# Editing a minibinder against an McjB domain protein

The target is a microcin J25-processing protein McjB C-terminal domain-containing protein from Oceanospirillales.

Target sequence: MVSINQLKSKINTFLKLSLLEKVWLFFLYPLSGLARALILTLKYKRLSTYFGFYLKNTQLSIPTTEAQKIRALRIGKTVELCSRYTFWESKCLVQAVMAITLLKYYRIPYVMHLGATLTNDKDEPMKAHAWVLVGDRVITGRAGHKAFSITATYTSECIHDD

Starting binder sequence: NEDIEDKFQEFLTMFVMYRVANPDKSNEELVKDFKEEVEDEFDEKEFKEYHKKAKDEAEKALKDDKDDKKVELGEAYLLIFDLFKELAKKEDQ

The predicted pose of the binder on its target:
Amino acid sequence: MVSINQLKSKINTFLKLSLLEKVWLFFLYPLSGLARALILTLKYKRLSTYFGFYLKNTQLSIPTTEAQKIRALRIGKTVELCSRYTFWESKCLVQAVMAITLLKYYRIPYVMHLGATLTNDKDEPMKAHAWVLVGDRVITGRAGHKAFSITATYTSECIHDD
Amino acid sequence: NEDIEDKFQEFLTMFVMYRVANPDKSNEELVKDFKEEVEDEFDEKEFKEYHKKAKDEAEKALKDDKDDKKVELGEAYLLIFDLFKELAKKEDQ
Repeated sequence: MVSINQLKSKINTFLKLSLLEKVWLFFLYPLSGLARALILTLKYKRLSTYFGFYLKNTQLSIPTTEAQKIRALRIGKTVELCSRYTFWESKCLVQAVMAITLLKYYRIPYVMHLGATLTNDKDEPMKAHAWVLVGDRVITGRAGHKAFSITATYTSECIHDD
Repeated sequence: NEDIEDKFQEFLTMFVMYRVANPDKSNEELVKDFKEEVEDEFDEKEFKEYHKKAKDEAEKALKDDKDDKKVELGEAYLLIFDLFKELAKKEDQ
């Protein structure tokens, strides 16, 4: 009885995916579990080196091609799809790790942000969020990201003037 | 290495990372985990400087209601300091 309708929905969604997206799901599903385990066990500084080159709270965009943006958007949608069906917590930080892993593999430039916003809720006075950009496209963590003030920026490339 | 402002920004970033990584933890659990993570880097002189800078930035940001980013960052700094003060009181009792 639990998840019979979920099981039917999962099967229908899987059958409609392209071969590439099926291969991505086969990789992403165990990756999401590994990512969650690493988030729970690694020290923050070590985990953050995987995100990219730290740029404080700078807001920026790295030039990308349209082909790269299209692939990145497909990656983001597949990551979101995968995260709906995991047993473990797979929210915005796990999704960011999943996406940047594929973005690194395809050598697609990205920017990852962490952000915070304050609330009037005494039980949760600060909310936090993570999102990933490729060019001008938000590929993970898009919902509500504009409400957050950027506290950290990580890029796929080292940014310098020379 | 990095100046004091950069280290304070890293401090805020670490707390935000802990919040986003642990959406189901209570504030008390989160602050306890964060304190343990930064314990080796904690310096009371630097902490006092960070607190003063955060208070000054929050006061400046309050004068500009439409600069929501500066207001939120300044208040986030003060929130973290307040959470640490609350935790320190409980440990002494």

All structures and binding outcomes here are model predictions, and experiments might show otherwise.

1. With F to I at position 15, E to Y at 72 and A to V at 76, is predicted binding tightened or loosened? Seemingly neither. In the binder's first helix, I15 only grazes the target's M126, which F15 lay against. In the fourth helix, Y72 gives up hydrogen bonds to the target's T117 and S149, and V76 makes only light contact. Binder L79 gains contact with the target's L118, so gains may offset losses. The starting design remains the running best.

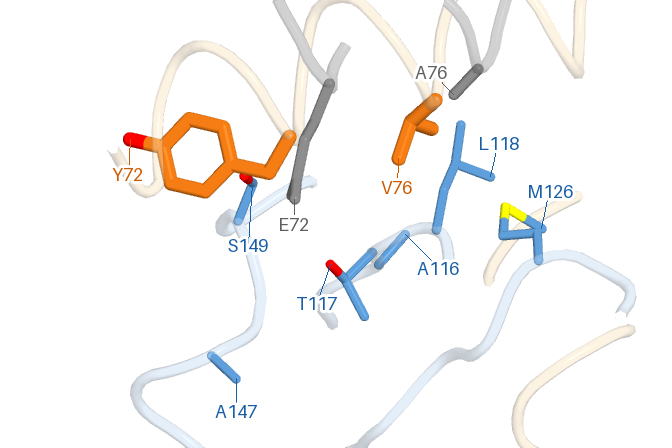
E to Y at 72 and A to V at 76 near the target's T117, L118, M126 and S149, with old side chains gray, new ones orange and target residues blue. Dashes in these pictures mark polar contacts in a single prediction; the text follows the consensus of the predictions, so the two can differ.

2. After N to M at position 27, E to N at 37 and E to D at 41, is the binder predicted to be worse than the running best? No, it binds better in the model. M27, in the second helix, keeps contact with the target's P125 and offers that ring a greasier partner. N37 lets go of the target's K43 and Y44, and the shorter loop residue D41 loses the salt bridge to K45. Meanwhile, binder R19 gains one to the target's E124. No edit can be credited alone, and all three are carried forward.

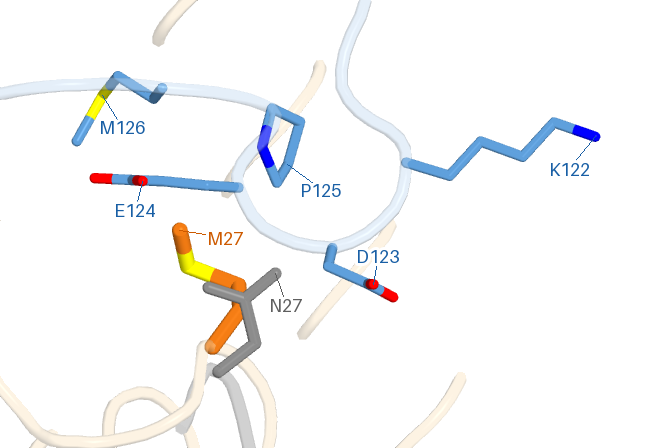
N to M at 27, beside the target's E124, P125 and M126.

3. Is F to W at position 15 a predicted gain, loss or neutral change for binding? A loss. Both rings rest against the target's M126, so the contacts do not explain the difference. The larger indole may simply fit this spot less comfortably. F15 stays.

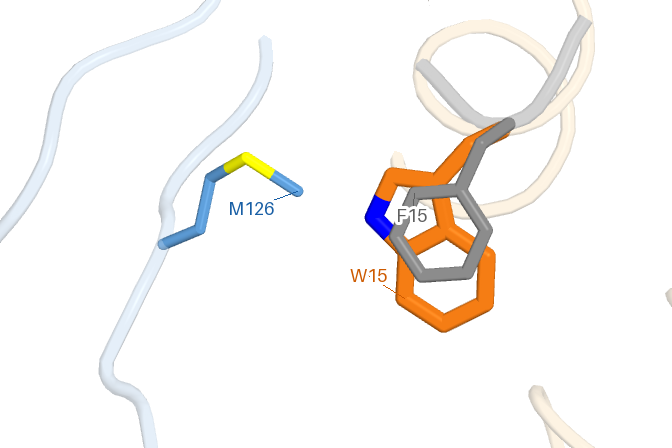
F to W at 15, beside the target's M126.

4. Suppose E to K at position 10, M to N at 17 and K to R at 69 were present. Would the binder be predicted to become poorer? Yes, far poorer, with no reliable placement on the target. E10 had formed a salt bridge with the target's K45, M17 had nestled among Y44, S48, F51 and L114, and K69 had hydrogen bonded to K146 and S149. Lysine facing lysine and a polar amide in a greasy patch are both plausible causes, but the variant cannot separate them. All are discarded.

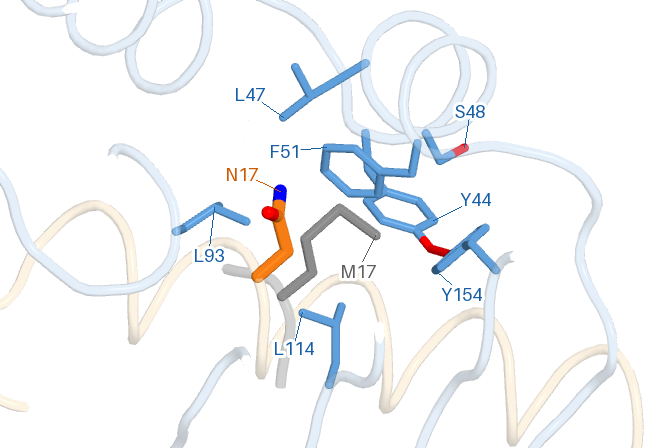
M to N at 17, among the target's Y44, F51, L93 and L114.

5. How would you characterise the impact of E to W at position 10 on the modelled bound state? It is destabilised. Tryptophan lies along the target's K45 but cannot form the salt bridge that glutamate made. New contacts appear, including binder M14 with the target's Y44, yet they apparently do not repay the lost charge pairing. E10 stays.

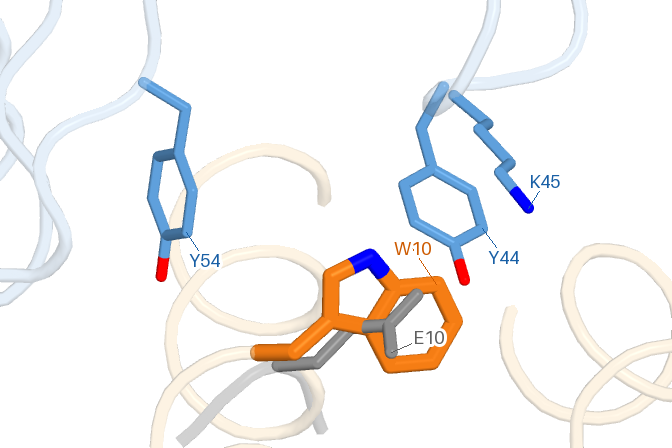
E to W at 10, near the target's Y44, K45 and Y54.

6. With F to R at position 15, V to A at 16 and P to A at 23, is predicted binding tightened or loosened? Greatly loosened, by the look of it, and no trustworthy complex emerges. The original residues met the target's M126, T151 and K91, respectively. The edits put a charge in place of a hydrophobic ring, shrink its neighbour and free up a loop. Any of these could hurt, and none is kept.

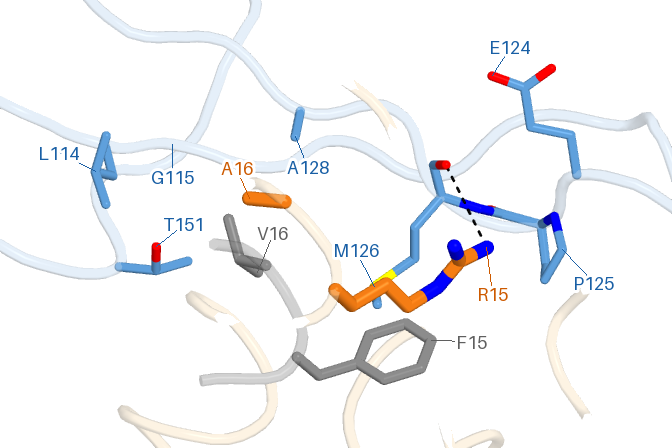
V to A at 16 and F to R at 15, near the target's M126, A128 and T151.

7. After Y to F at position 18, is the binder predicted to be worse than the running best? No, it binds about the same in the model. Without its hydroxyl, this first-helix ring no longer holds contact with the target's Y44, and binder A21 and N22 lose touch with Y44 too. These contacts seem dispensable here, but the running best keeps Y18.

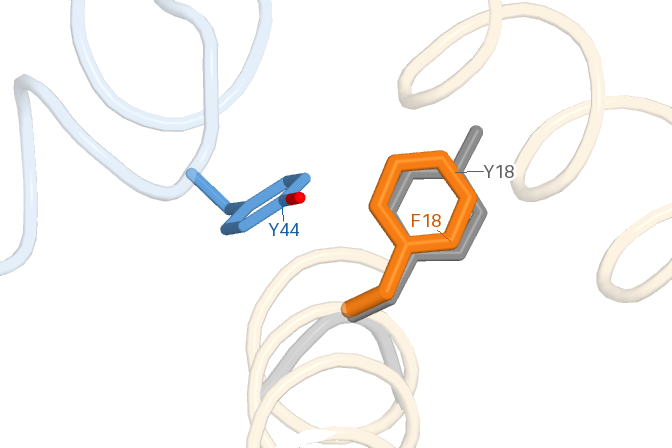
Y to F at 18, beside the target's Y44.

8. Is E to R at position 72 a predicted gain, loss or neutral change for binding? Neutral. Arginine retains the hydrogen bond to the backbone of the target's L118 but gives up those to T117 and S149, while binder V16 gains contact with the target's A116. Tolerance of a charge reversal suggests that this site does not require an acid. The edit is not adopted.

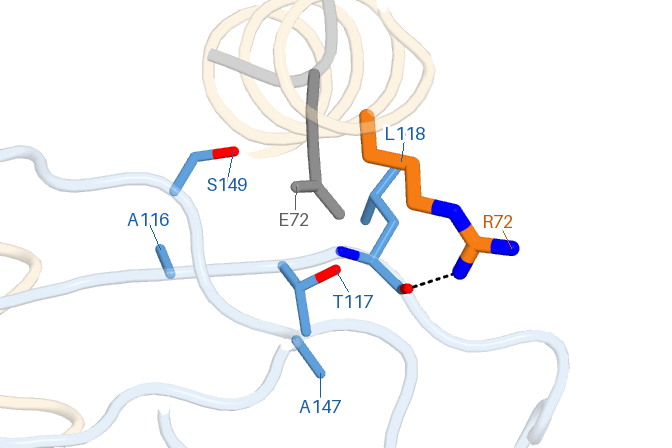
E to R at 72, near the target's T117, L118 and S149.

9. Suppose V to Q at position 20 were present. Would the binder be predicted to become poorer? Yes. Valine, late in the first helix, fits against the target's L93, A128 and H129. Glutamine keeps only A128, hydrogen bonding to its backbone. The binder shifts, and its F15 and V16 come away from the target's M126 and T151. New hydrogen bonds apparently cannot replace the fit of a compact hydrophobic group, and V20 stays.

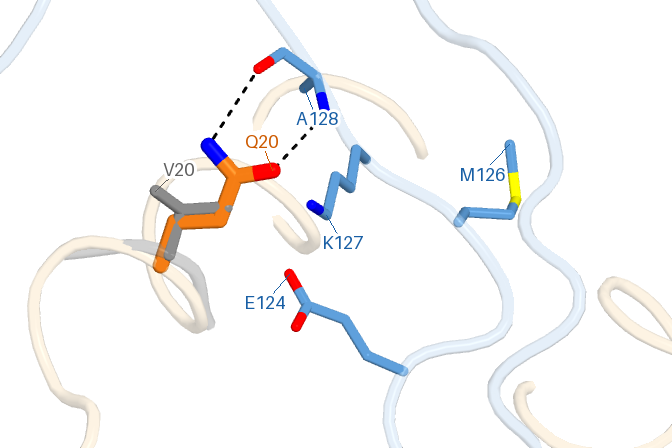
V to Q at 20, near the target's M126, K127 and A128, with the old binder laid onto the new pose.

10. How would you characterise the impact of Y to V at position 18, A to V at 21 and E to L at 75 on the modelled bound state? It is destabilised. Both valines touch the target's Y44, V21 also reaches I39, and L75 sits more firmly against L118. These added contacts do not explain the decline. Valine's low preference for helices may contribute, but no edit is isolated and none is kept.

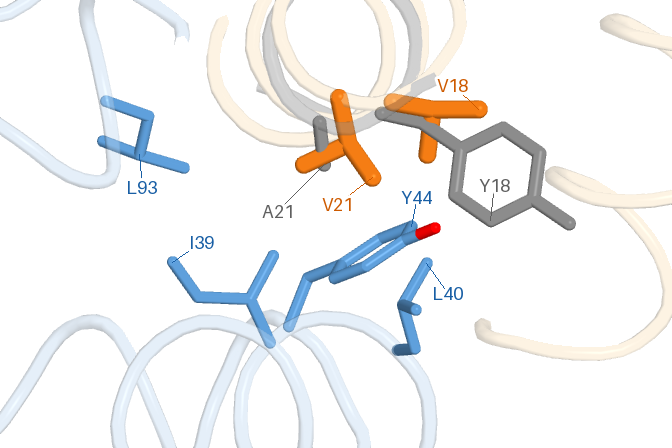
A to V at 21 and Y to V at 18, near the target's I39, L40 and Y44.

11. With F to M at position 15, is predicted binding tightened or loosened? Loosened a great deal, it appears. Methionine is hydrophobic but makes no lasting contact with the target's M126, and binder K69 loses its packing against the target's S149. Aromatic rings pair well with methionine sulfur, and a flexible chain may be a poor substitute for phenylalanine's flat face. F15 stays.

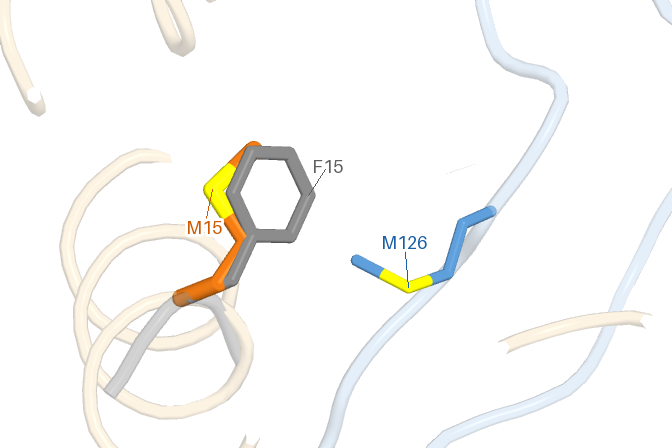
F to M at 15, beside the target's M126.

12. After L to F at position 73, is the binder predicted to be worse than the running best? Yes, it binds worse in the model. Leucine touches the target's S149, whereas phenylalanine finds no stable partner. Binder K69 and E72 also lose contacts with the target's S149, T117 and L118, suggesting that the bulkier ring unseats this stretch of the fourth helix. L73 stays.

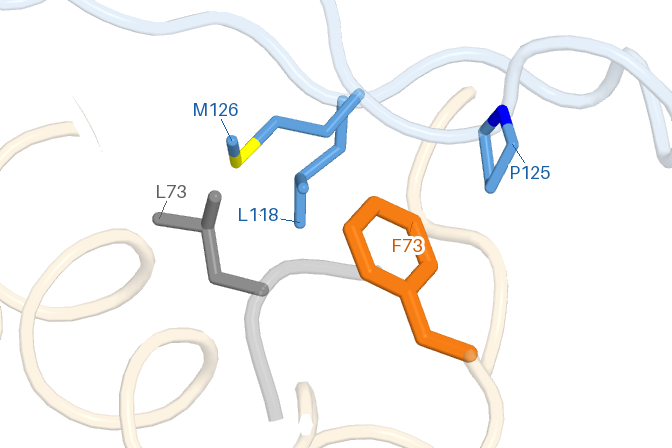
L to F at 73, with the target's L118, P125 and M126 and the old binder laid onto the new pose.

13. Is F to I at position 15, on its own, a predicted gain, loss or neutral change for binding? A loss. Isoleucine fails to hold the target's M126. The same edit was part of a neutral result in variant 1, where companion edits or the different background may have masked its cost. With W and M also faring worse, the site seems to prefer a ring of phenylalanine's size, and F15 stays.

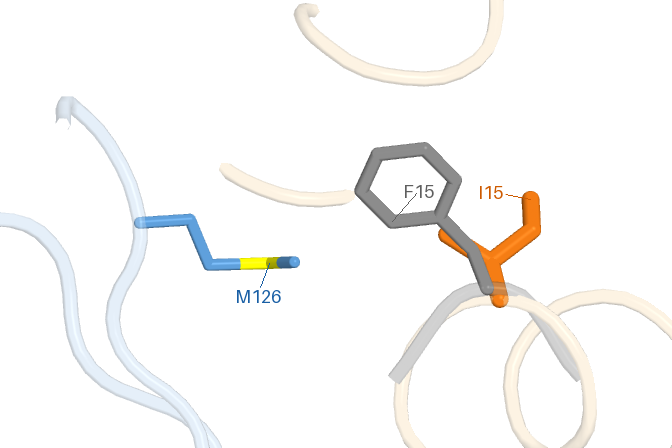
F to I at 15, beside the target's M126.

14. Suppose A to Y at position 21 were present. Would the binder be predicted to become poorer? Yes. Alanine tucks against the target's Y44, whereas tyrosine meets L40 instead. Binder N22 loses its hydrogen bond to the target's Y44, and binder M17 leaves the target's S48. The end of the first helix probably has little room for bulk, which would also fit variant 10. A21 stays.

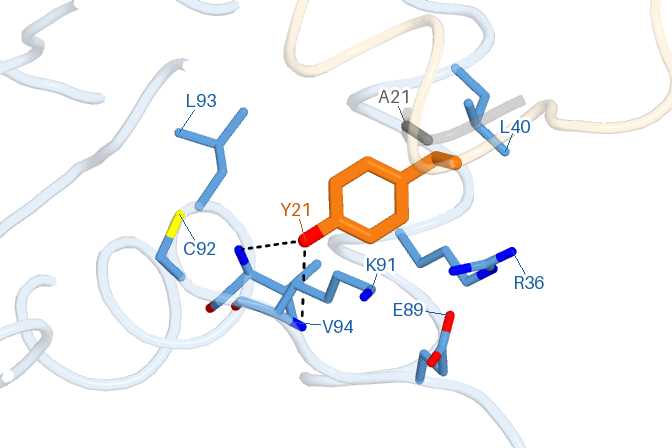
A to Y at 21, near the target's R36, L40 and L93, with the old binder laid onto the new pose.

15. How would you characterise the impact of Q to R at position 9 on the modelled bound state? It is essentially unaltered. Glutamine, early in the first helix, only brushes the target's Y54, N57 and T151. Arginine lies against K56, but proximity to another positive charge may cancel any benefit. The running best keeps Q9.

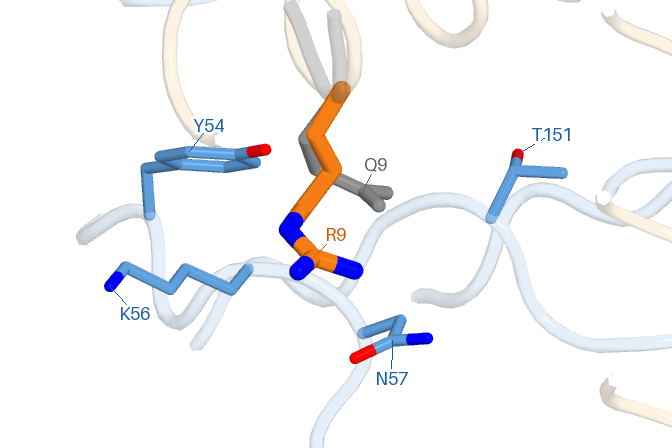
Q to R at 9, near the target's Y54, K56, N57 and T151.

16. With D to Y at position 24, is predicted binding tightened or loosened? Seemingly neither. Tyrosine removes a like-charge encounter between this binder loop and the target's E89, but only skims E89 and K91. The repulsion may have been weak at such a flexible site. D24 stays.

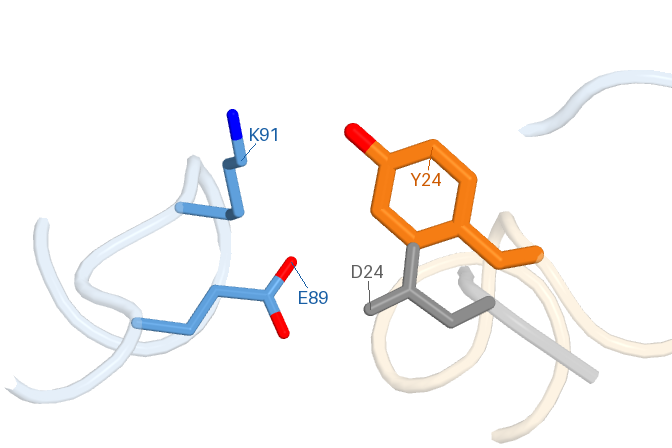
D to Y at 24, near the target's E89 and K91.

17. After E to Q at position 75, is the binder predicted to be worse than the running best? No, it binds better in the model. Both side chains only graze the target's L118, so direct contact does not explain the gain. Farther away, binder M14 gains contact with the target's Y44, while binder N22 loses its hydrogen bond there. A neutral amide may be easier than a charge to place beside leucine, although the uncharged L75 did not rescue variant 10. Q75 is carried forward.

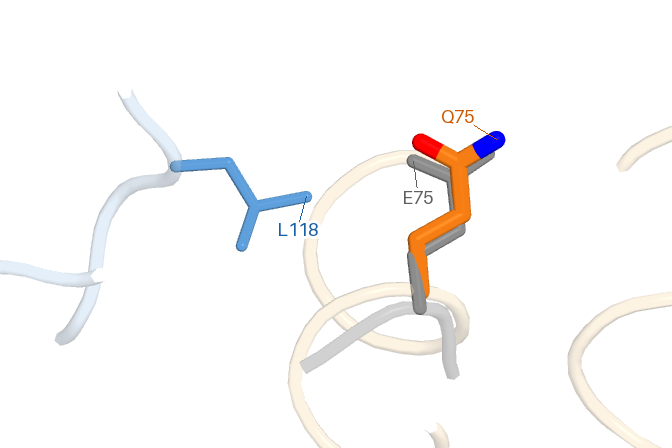
E to Q at 75, beside the target's L118.

18. Is Y to R at position 77 a predicted gain, loss or neutral change for binding? A gain. Tyrosine had no lasting contact with the target, and arginine reaches from the fourth helix just far enough to brush N57 and T151. Binder Q9 now hydrogen bonds through its backbone to the target's Y54 and lies against K56, and binder M17 reaches the target's L93. The benefit may therefore be indirect, through better seating of the first helix. R77 is carried forward.

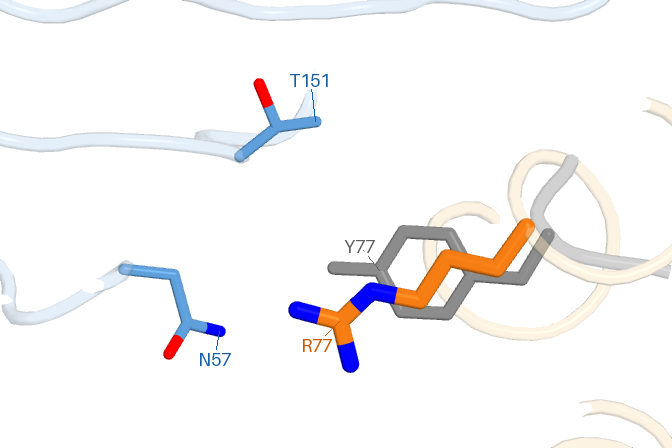
Y to R at 77, near the target's N57 and T151.

The best design overall is variant 18, which carries M27, N37, D41, Q75 and R77. It is predicted to bind far better than the starting design, and its interface is modelled with confidence.

Final binder sequence: NEDIEDKFQEFLTMFVMYRVANPDKSMEELVKDFKENVEDDFDEKEFKEYHKKAKDEAEKALKDDKDDKKVELGQARLLIFDLFKELAKKEDQ

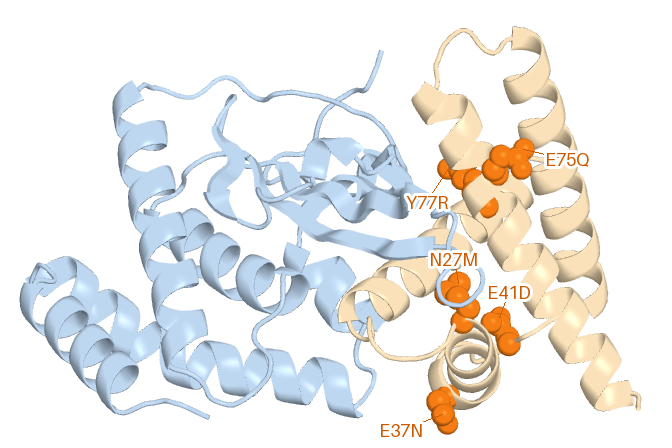
The whole final complex, with the target pale blue, the binder pale orange and side chains that differ from the start as orange spheres.

On this target, the predictions favor a first helix with closely fitted hydrophobic side chains: phenylalanine at 15 against the target's M126, compact valine at 20 against L93, A128 and H129, and small alanine at 21 against Y44. Binder M17 fills the patch around the target's Y44, F51 and L114, and binder V16 covers the target's T151, though neither was edited alone. Glutamate is favored at 10, near the target's K45, and binder D6 and R19 pair with the target's K56 and E124.

In the fourth helix, which meets the target around T117, L118 and S149, the predictions favor leucine at 73, neutral glutamine at 75 and arginine at 77. They also favor M27, N37 and D41 as a set. Binder positions 9, 18, 24 and 72 tolerate the single edits tried. The changes to avoid, by these predictions, are replacing F15, removing the acid at 10, putting a longer polar group at 20 and adding bulky rings at 21 or 73.